# Designing a nanobody against an archaeal SRP19

The surface this nanobody covers is one face of a helix, with a neighboring loop and strand, where hydrophobic side chains lie among charged ones. It belongs to the signal recognition particle 19 kDa protein (SRP19) of a Candidatus Bathyarchaeota archaeon. Every structure and outcome here is a computed prediction, with no binding measurement behind it.

Target sequence: MNQSKFLKPVHMRKIIVWPAYLNLKNSRSMGRRVPRHLAIENPSIEEIFKAAIDLNLSPEIVNKAYPKNWLEVRKAIVMNKKESKLKTLKEICLKIKQYRTLKHKPSRSNTPA

Starting nanobody: QVQLVESGGGLVQTGGSLRLSCAASGRTSSIKNMGWFRQAPGKEREFVSSILLELGLTFYANSVKGRFTISRDNAKNTVYLQMNSLKAEDTAVYYCAAGEDERVSLKNEENANYWGQGTQVTVSS

A model of the two together, with the target as the first chain:
């Protein structure tokens, strides 16, 4: 496979994924980056991490200053991207939908513990 | 190095339950995830379940969801597989596996750094 010696193919281009990118409750101006029909209502860091593991994206949870409010530290996930950032986000959403469809557990419901 | 020792296998009737244990010893601080594979006679080894030791996130093969539960006791460096509603198709040798990188899936057995010797589970009618 022809690959540049300056660009390692194993150096997967990393992206940072904030839960806000995937959240159905956000408008695009509020940070949502996927189409509404793929978006997830209140996705958790754990769901995103699990999806990234299942997609083989080598995720890592990080605490970083949130872009719209740098004094606020939030968790995000750094991961490899597939063909594009948008495709990666869409596949994460599809995985989370699968988890939620197959589960009857209230982990994301209004019944805590 | 790390050693993994399985226990809890045996003979059980259809519909019954078993609990497998896997204790890790040695340089256990390097282990980030643990899980279970199984291999029935004449079949390829297949993923069953895994758990990220720090985060507690769990993963299951579709064939065992709702029937099997993986859990961990980090103080004892031990993971458990509670197997309920057992079927004849669950008959296999069950292997404990452990990995050093929580960022990769144990569904791919090449990501496992350590393996146990296996314990037989037999489900009879």
């Amino acid at each position: 496979m022809n690959q540049s010696k300056f660009l390692k193919p194993v150096h997967m281009r990393k992206i940072i994924v904030w839960p806000a990118y995937l959240n159905l409750k956000n408008s695009r101006s509020m940070g949502r980056r996927v189409p509404r029909h793929l978006a997830i209502e209140n996705p958790s860091i754990e769901e995103i991490f699990k999806a990234a593991i299942d997609l083989n994206l080598s995720p890592e949870i990080v605490n970083k200053a949130y872009p719209k409010n740098w004094l606020e530290v939030r968790k995000a996930i750094v991961m490899n991207k597939k063909e594009s950032k948008l495709k990666t986000l869409k596949e994460i959403c599809l995985k989370i939908k699968q988890y939620r469809t197959l589960k009857h557990k209230p982990s994301r419901s209004n019944t805590p513990a | 190095q790390v050693q993994l020792v399985e226990s809890g296998g045996g003979l059980v009737q259809t519909g019954g339950s078993l609990r497998l244990s896997c204790a890790a010893s040695g340089r256990t601080s390097s282990i980030k995830n643990m899980g279970w594979f199984r291999q029935a006679p004449g079949k390829e080894r297949e993923f069953v379940s895994s758990i990220l030791l720090e985060l507690g996130l769990t993963f299951y093969a579709n064939s065992v969801k709702g029937r099997f539960t993986i859990s961990r006791d980090n103080a004892k460096n031990t993971v458990y597989l509670q197997m309920n509603s057992l079927k004849a198709e669950d008959t296999a040798v069950y292997y404990c596996a452990a990995g050093e990188d929580e960022r990769v899936s144990l569904k791919n057995e090449e990501n496992a750094n350590y393996w146990g010797q296996g314990t037989q589970v037999t489900v009879s009618s």

Numbering runs sequentially along each chain, without an antibody scheme. At the start, the binder's CDR2 loop lies across target F49, K50, I53, D54 and I61, and its T58 hydrogen-bonds to K50 through a backbone contact. CDR3 reaches target D54, S58 and P59. All mutations are in the binder, and each trial is compared with the baseline, the best design so far.

## Trial 1

Q: What happens with L to M at position 52, in CDR2?

A: The variant ranks lower and is dropped. L52 rests against target F49, while with methionine the model finds no reliable pose. A more flexible chain may support that ring less well.

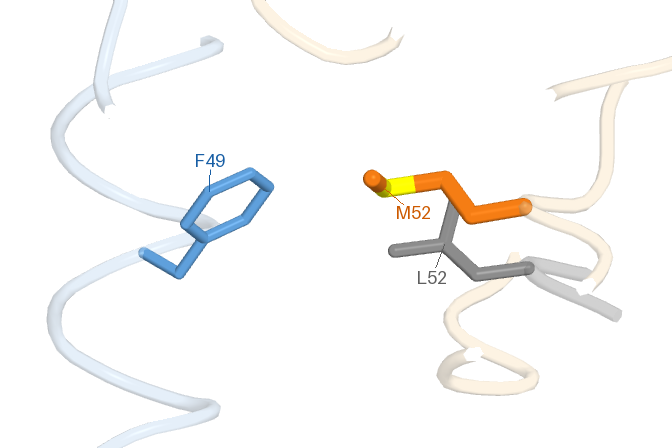
L to M at position 52 beside target F49, with the old side chain gray, the new one orange and the target blue. Dashes in these pictures mark polar contacts in a single prediction; some don't hold up in repeat predictions, and the text doesn't count them.

## Trial 2

Q: How does R to Q at position 103, in CDR3, fare?

A: It brings a large predicted loss, so the baseline stays. R103 lies against target S58 and P59, and glutamine leaves the placement uncertain. Arginine's reach or charge apparently outweighs any repulsion from nearby target K14.

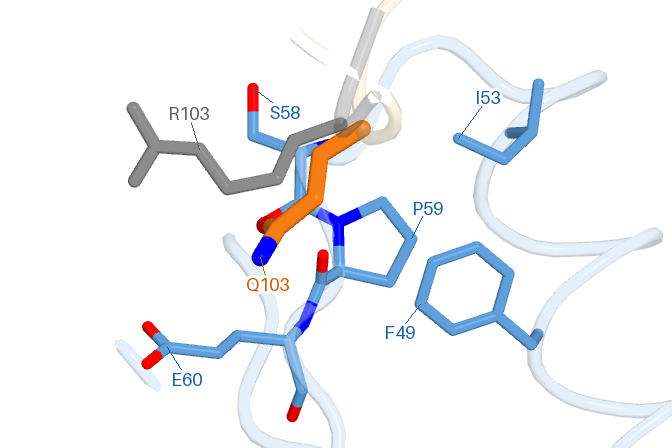
R to Q at position 103, overlaid on the earlier pose, near target S58, P59 and E60.

## Trial 3

Q: What comes of F to W at position 59 in CDR2, with E to Y at position 102 in CDR3?

A: The pair is far superior by the score and becomes the baseline. Tryptophan keeps phenylalanine's packing on target K50 and I53, and its ring NH allows a hydrogen bond to D54. E102 only grazes target F49 and I53, whereas tyrosine lies against F49 and E60, plausibly suiting that aromatic and acidic patch. The pose shifts and binder L55 leaves F49. Neither mutation can claim the gain alone.

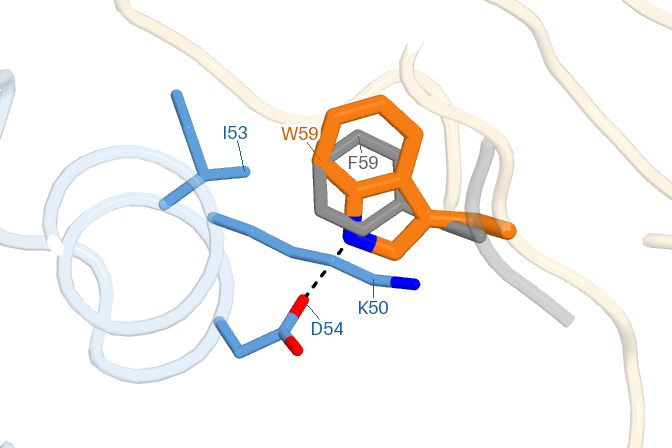
F to W at position 59, with target K50, I53 and D54.

## Trial 4

Q: What is the effect of K to S at position 32, in CDR1?

A: The rank is about unchanged, and the baseline keeps K32. Neither side chain makes lasting contact with the target, which probably explains the indifference.

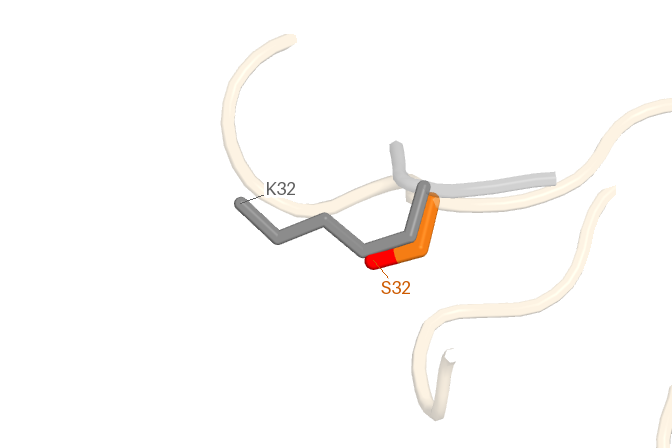
K to S at position 32, with no target residue close enough to draw.

## Trial 5

Q: What follows from R to V at position 103 and V to H at position 104?

A: By the model, this variant is much less likely to bind, and it is discarded. R103 now leans on target S58 and E60, while V104 merely brushes I53 and S58. No dependable pose survives the change. Losing arginine is a reasonable suspect given trial 2, though histidine may contribute.

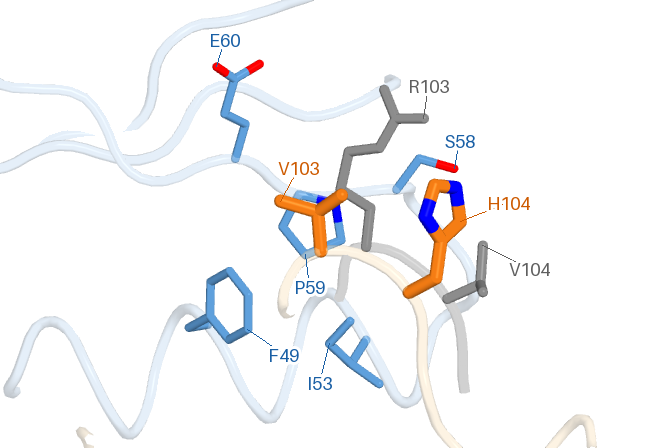
R to V at position 103 and V to H at position 104, near target I53, S58 and E60.

## Trial 6

Q: How do L to D at position 55 in CDR2 and K to F at position 107 in CDR3 compare with the baseline?

A: They rank far lower and are not kept. L55 skims target I61, K107 forms a salt bridge with target D54, and the variant cannot be placed reliably. Phenylalanine cannot form that bridge, and aspartate brings negative charge near target E46. Either could be responsible.

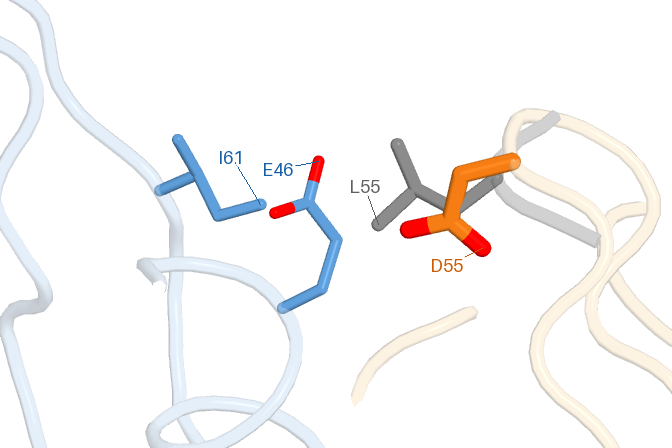
L to D at position 55, overlaid on the earlier pose, with target E46 and I61.

## Trial 7

Q: What about W to F at position 59 with V to Y at position 104?

A: The predicted loss is large, leaving the baseline in place. W59 covers target K50 and I53 and hydrogen-bonds to D54, while V104 hardly meets the target. The variant's pose is unresolved. Phenylalanine lacks the hydrogen-bond donor, but the added bulk at 104 could matter too.

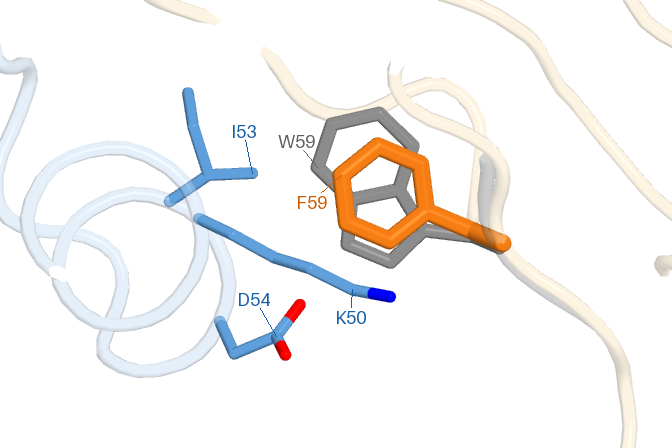
W to F at position 59, overlaid on the earlier pose, with target K50, I53 and D54.

## Trial 8

Q: What does L to I at position 57, in CDR2, do?

A: It gives a predicted gain and is carried forward. Isoleucine retains leucine's contacts with target E46 and F49 and adds K50, while binder L55 settles against I61. Branching closer to the backbone may fit better against the carbon stems of those charged residues.

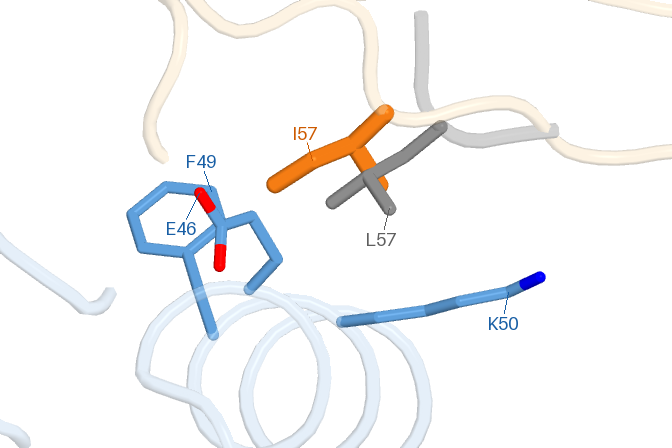
L to I at position 57, with target E46, F49 and K50.

## Trial 9

Q: How does I to T at position 57 turn out?

A: Threonine is far inferior by the score, so isoleucine stays. In place of I57's packing on target E46, F49 and K50, there is no trustworthy pose. Threonine also branches near the backbone but is smaller and polar, suggesting that this site needs nonpolar surface.

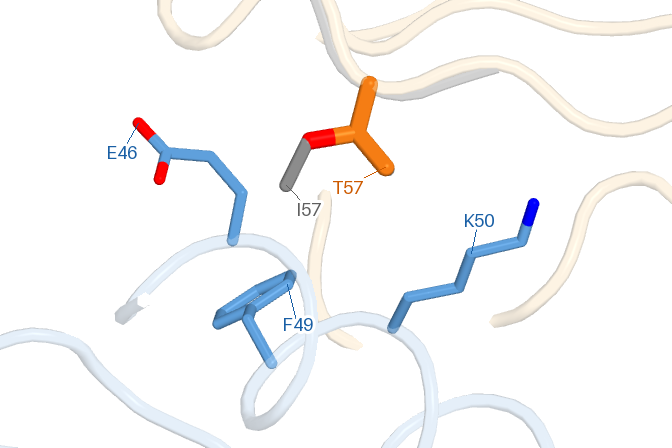
I to T at position 57, overlaid on the earlier pose, with target E46, F49 and K50.

## Trial 10

Q: Where does S to V at position 105, in CDR3, rank?

A: Far below the baseline, which is retained. Serine scarcely touches target I53, while valine presses on both F49 and I53. However, the pose shifts and binder R103 loses target S58. The extra bulk may be displacing a better arrangement.

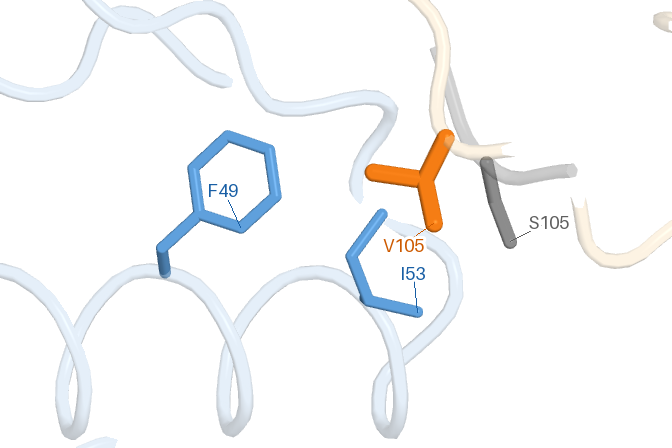
S to V at position 105, with the old binder overlaid on the new pose, beside target F49 and I53.

## Trial 11

Q: What results from L to V at position 55?

A: The model finds it less likely to bind, and leucine remains. L55 reaches target I61, but valine makes no steady contact, probably because it is too short.

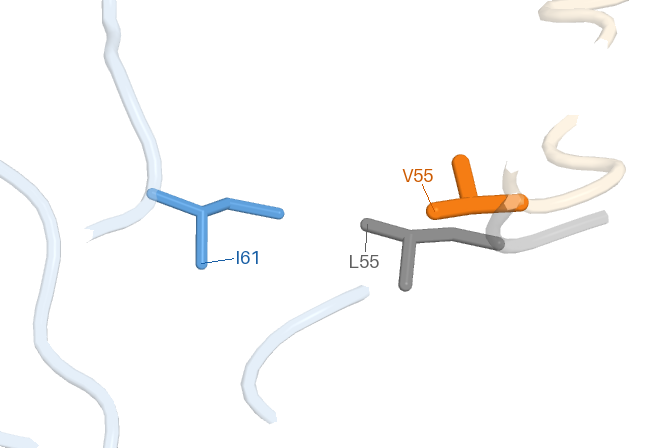
L to V at position 55, with target I61.

## Trial 12

Q: What happens with Y to E at position 102 and V to Y at position 104?

A: This pair ranks lower and is set aside. Y102's packing on target F49 and E60 gives way to glutamate's faint contact with F49 and I53. Position 104 stays marginal, brushing target S58 instead of I53. The pose moves and binder R103 loses E60. The new tyrosine seems not to replace the old one.

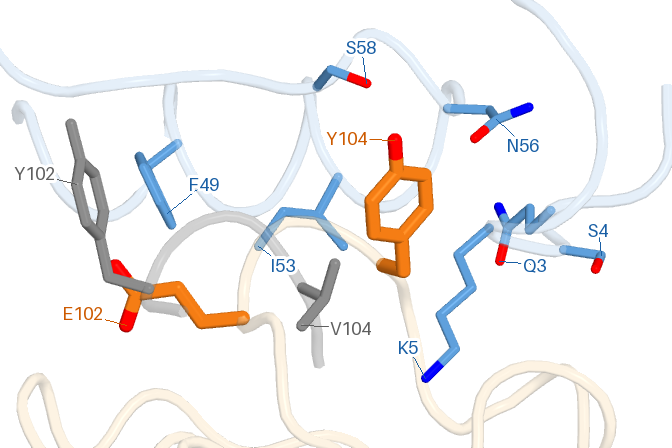
Y to E at position 102 and V to Y at position 104, near target F49, I53 and S58.

## Trial 13

Q: How does Y to R at position 102 with R to Y at position 103 perform?

A: The swap produces a large predicted loss and is abandoned. The baseline sets Y102 on target F49 and E60, and R103 on S58 and E60, but the variant has no convincing pose. The loop's composition is unchanged, so each side chain's location appears to matter.

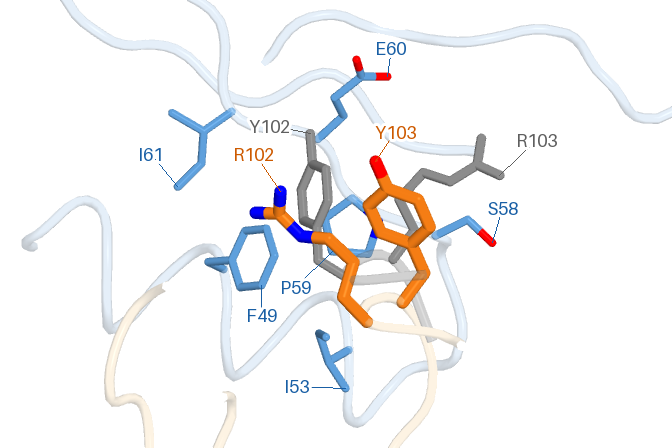
Y to R at position 102 and R to Y at position 103, near target F49, S58 and E60.

## Trial 14

Q: What is the outcome of L to F at position 52 with I to V at position 57?

A: The variant ranks higher and takes over as the baseline. F52 keeps leucine's contact with target F49 and extends to I61. V57 gives up F49 but holds E46 and K50. Binder L55 also gains target E46, and Y102 gains I61. The smaller valine may make room for a ring that bridges the hydrophobic patch, though neither mutation is tested alone.

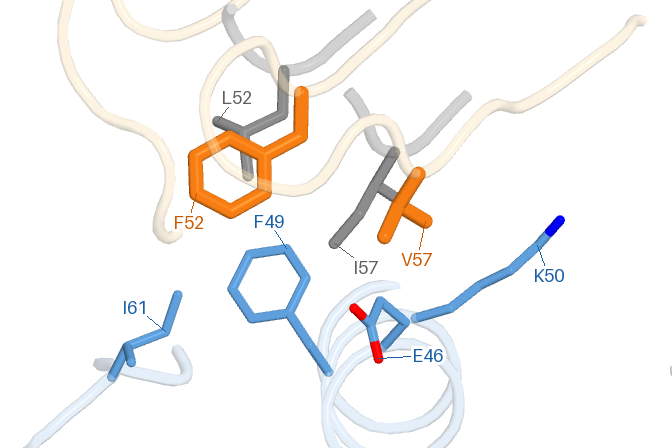
L to F at position 52 and I to V at position 57, with target E46, F49, K50 and I61.

## Trial 15

Q: What follows from V to F at position 57 and S to M at position 105?

A: By the score the result is far inferior, and neither is adopted. V57 sits against target E46 and K50, and S105 just grazes I53. With both enlarged, the model cannot settle on a pose, perhaps because of crowding at either site.

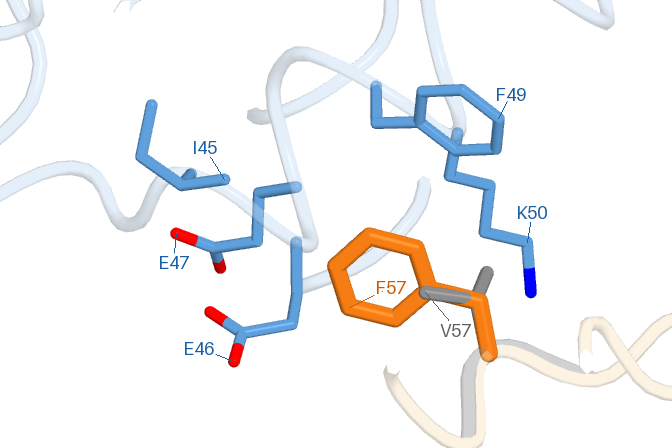
V to F at position 57, overlaid on the earlier pose, near target E46, F49 and K50.

## Trial 16

Q: How do L to F at position 55 and V to L at position 57 fare?

A: They give a predicted loss, so the baseline holds. Position 55 keeps target E46 and I61, position 57 keeps E46 and K50, and both add F49. The contacts do not explain the loss, although crowding beside binder F52 is possible.

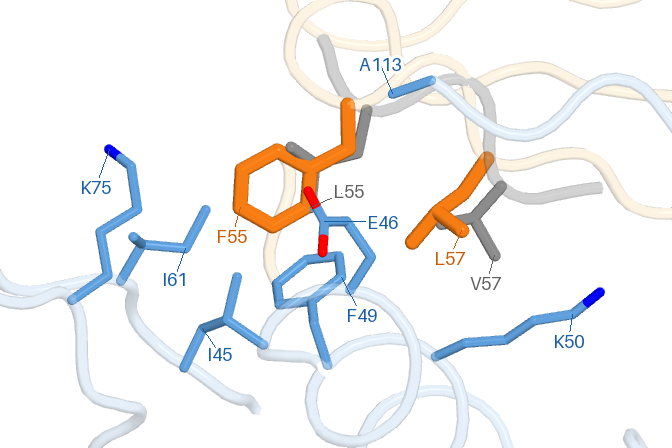
L to F at position 55 and V to L at position 57, near target E46, F49, K50 and I61.

## Trial 17

Q: What does Y to F at position 102 change?

A: The design becomes less likely to bind, by the model, and tyrosine stays. In this baseline, Y102 lies against target F49, E60 and I61 and hydrogen-bonds to the I61 backbone. Phenylalanine keeps only E60, and the pose shifts. Since only the hydroxyl is removed, it probably anchors the ring.

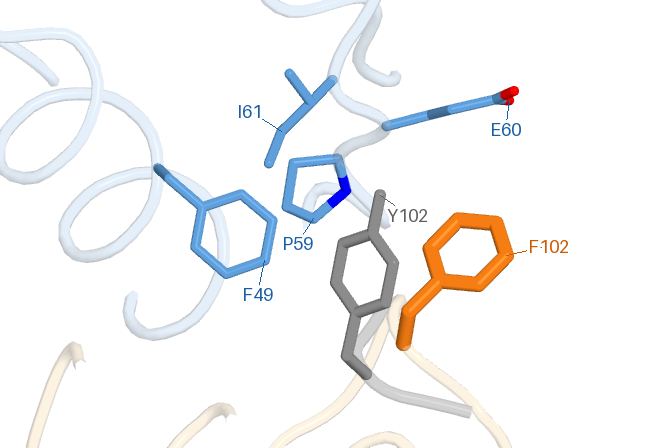
Y to F at position 102, with target F49, P59, E60 and I61.

## Trial 18

Q: What comes of W to F at position 59 with D to N at position 101, in CDR3?

A: The pair ranks far lower and is not kept. F59 still covers target K50 and I53, but meets D54 without tryptophan's hydrogen bond. Neither residue at 101 steadily touches the target. Binder F52 trades target I61 for I53, and Y102 loses its packing and hydrogen bond at I61. A new salt bridge from binder R103 to target E60 does not compensate. Losing tryptophan may unsettle the interface, but an indirect effect from 101 remains possible.

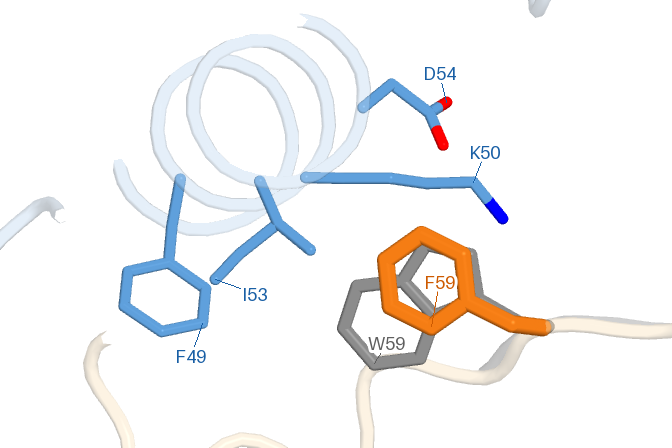
W to F at position 59, with target F49, K50, I53 and D54.

## What this target wants

The best design comes from trial 14 and ranks far above the start, with a confidently modelled interface. It carries F52, V57, W59 and Y102 in place of the original residues.

Final nanobody: QVQLVESGGGLVQTGGSLRLSCAASGRTSSIKNMGWFRQAPGKEREFVSSIFLELGVTWYANSVKGRFTISRDNAKNTVYLQMNSLKAEDTAVYYCAAGEDYRVSLKNEENANYWGQGTQVTVSS

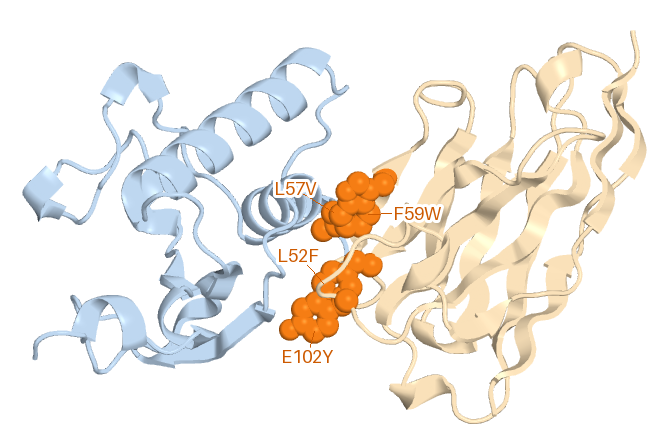
The final complex, with the target pale blue, the binder pale orange and the side chains that differ from the start as orange spheres.

The predictions favor aromatic rings over the target's hydrophobic patch, ideally with a polar group that finds a partner. Binder F52 and Y102 both cover target F49 and I61, with the tyrosine hydroxyl apparently tied to the I61 backbone. Binder W59 covers target K50 and I53 and hydrogen-bonds to D54.

Around these rings, the predictions favor leucine at 55 to reach target E46 and I61, and a compact, branched, nonpolar residue at 57 against E46 and K50, beside binder T58's backbone hydrogen bond. Arginine is preferred at 103, along target S58 and P59. Binder K107 keeps its salt bridge to target D54, though its value is never isolated.

The model disfavors methionine at 52, valine at 55, threonine at 57, removing the hydroxyl at 102 and replacing R103. Variants that give up W59 or enlarge 104 or 105 also rank lower, though most carry a second mutation. Extra contacts alone do not ensure a predicted gain, especially when they disturb those already in place.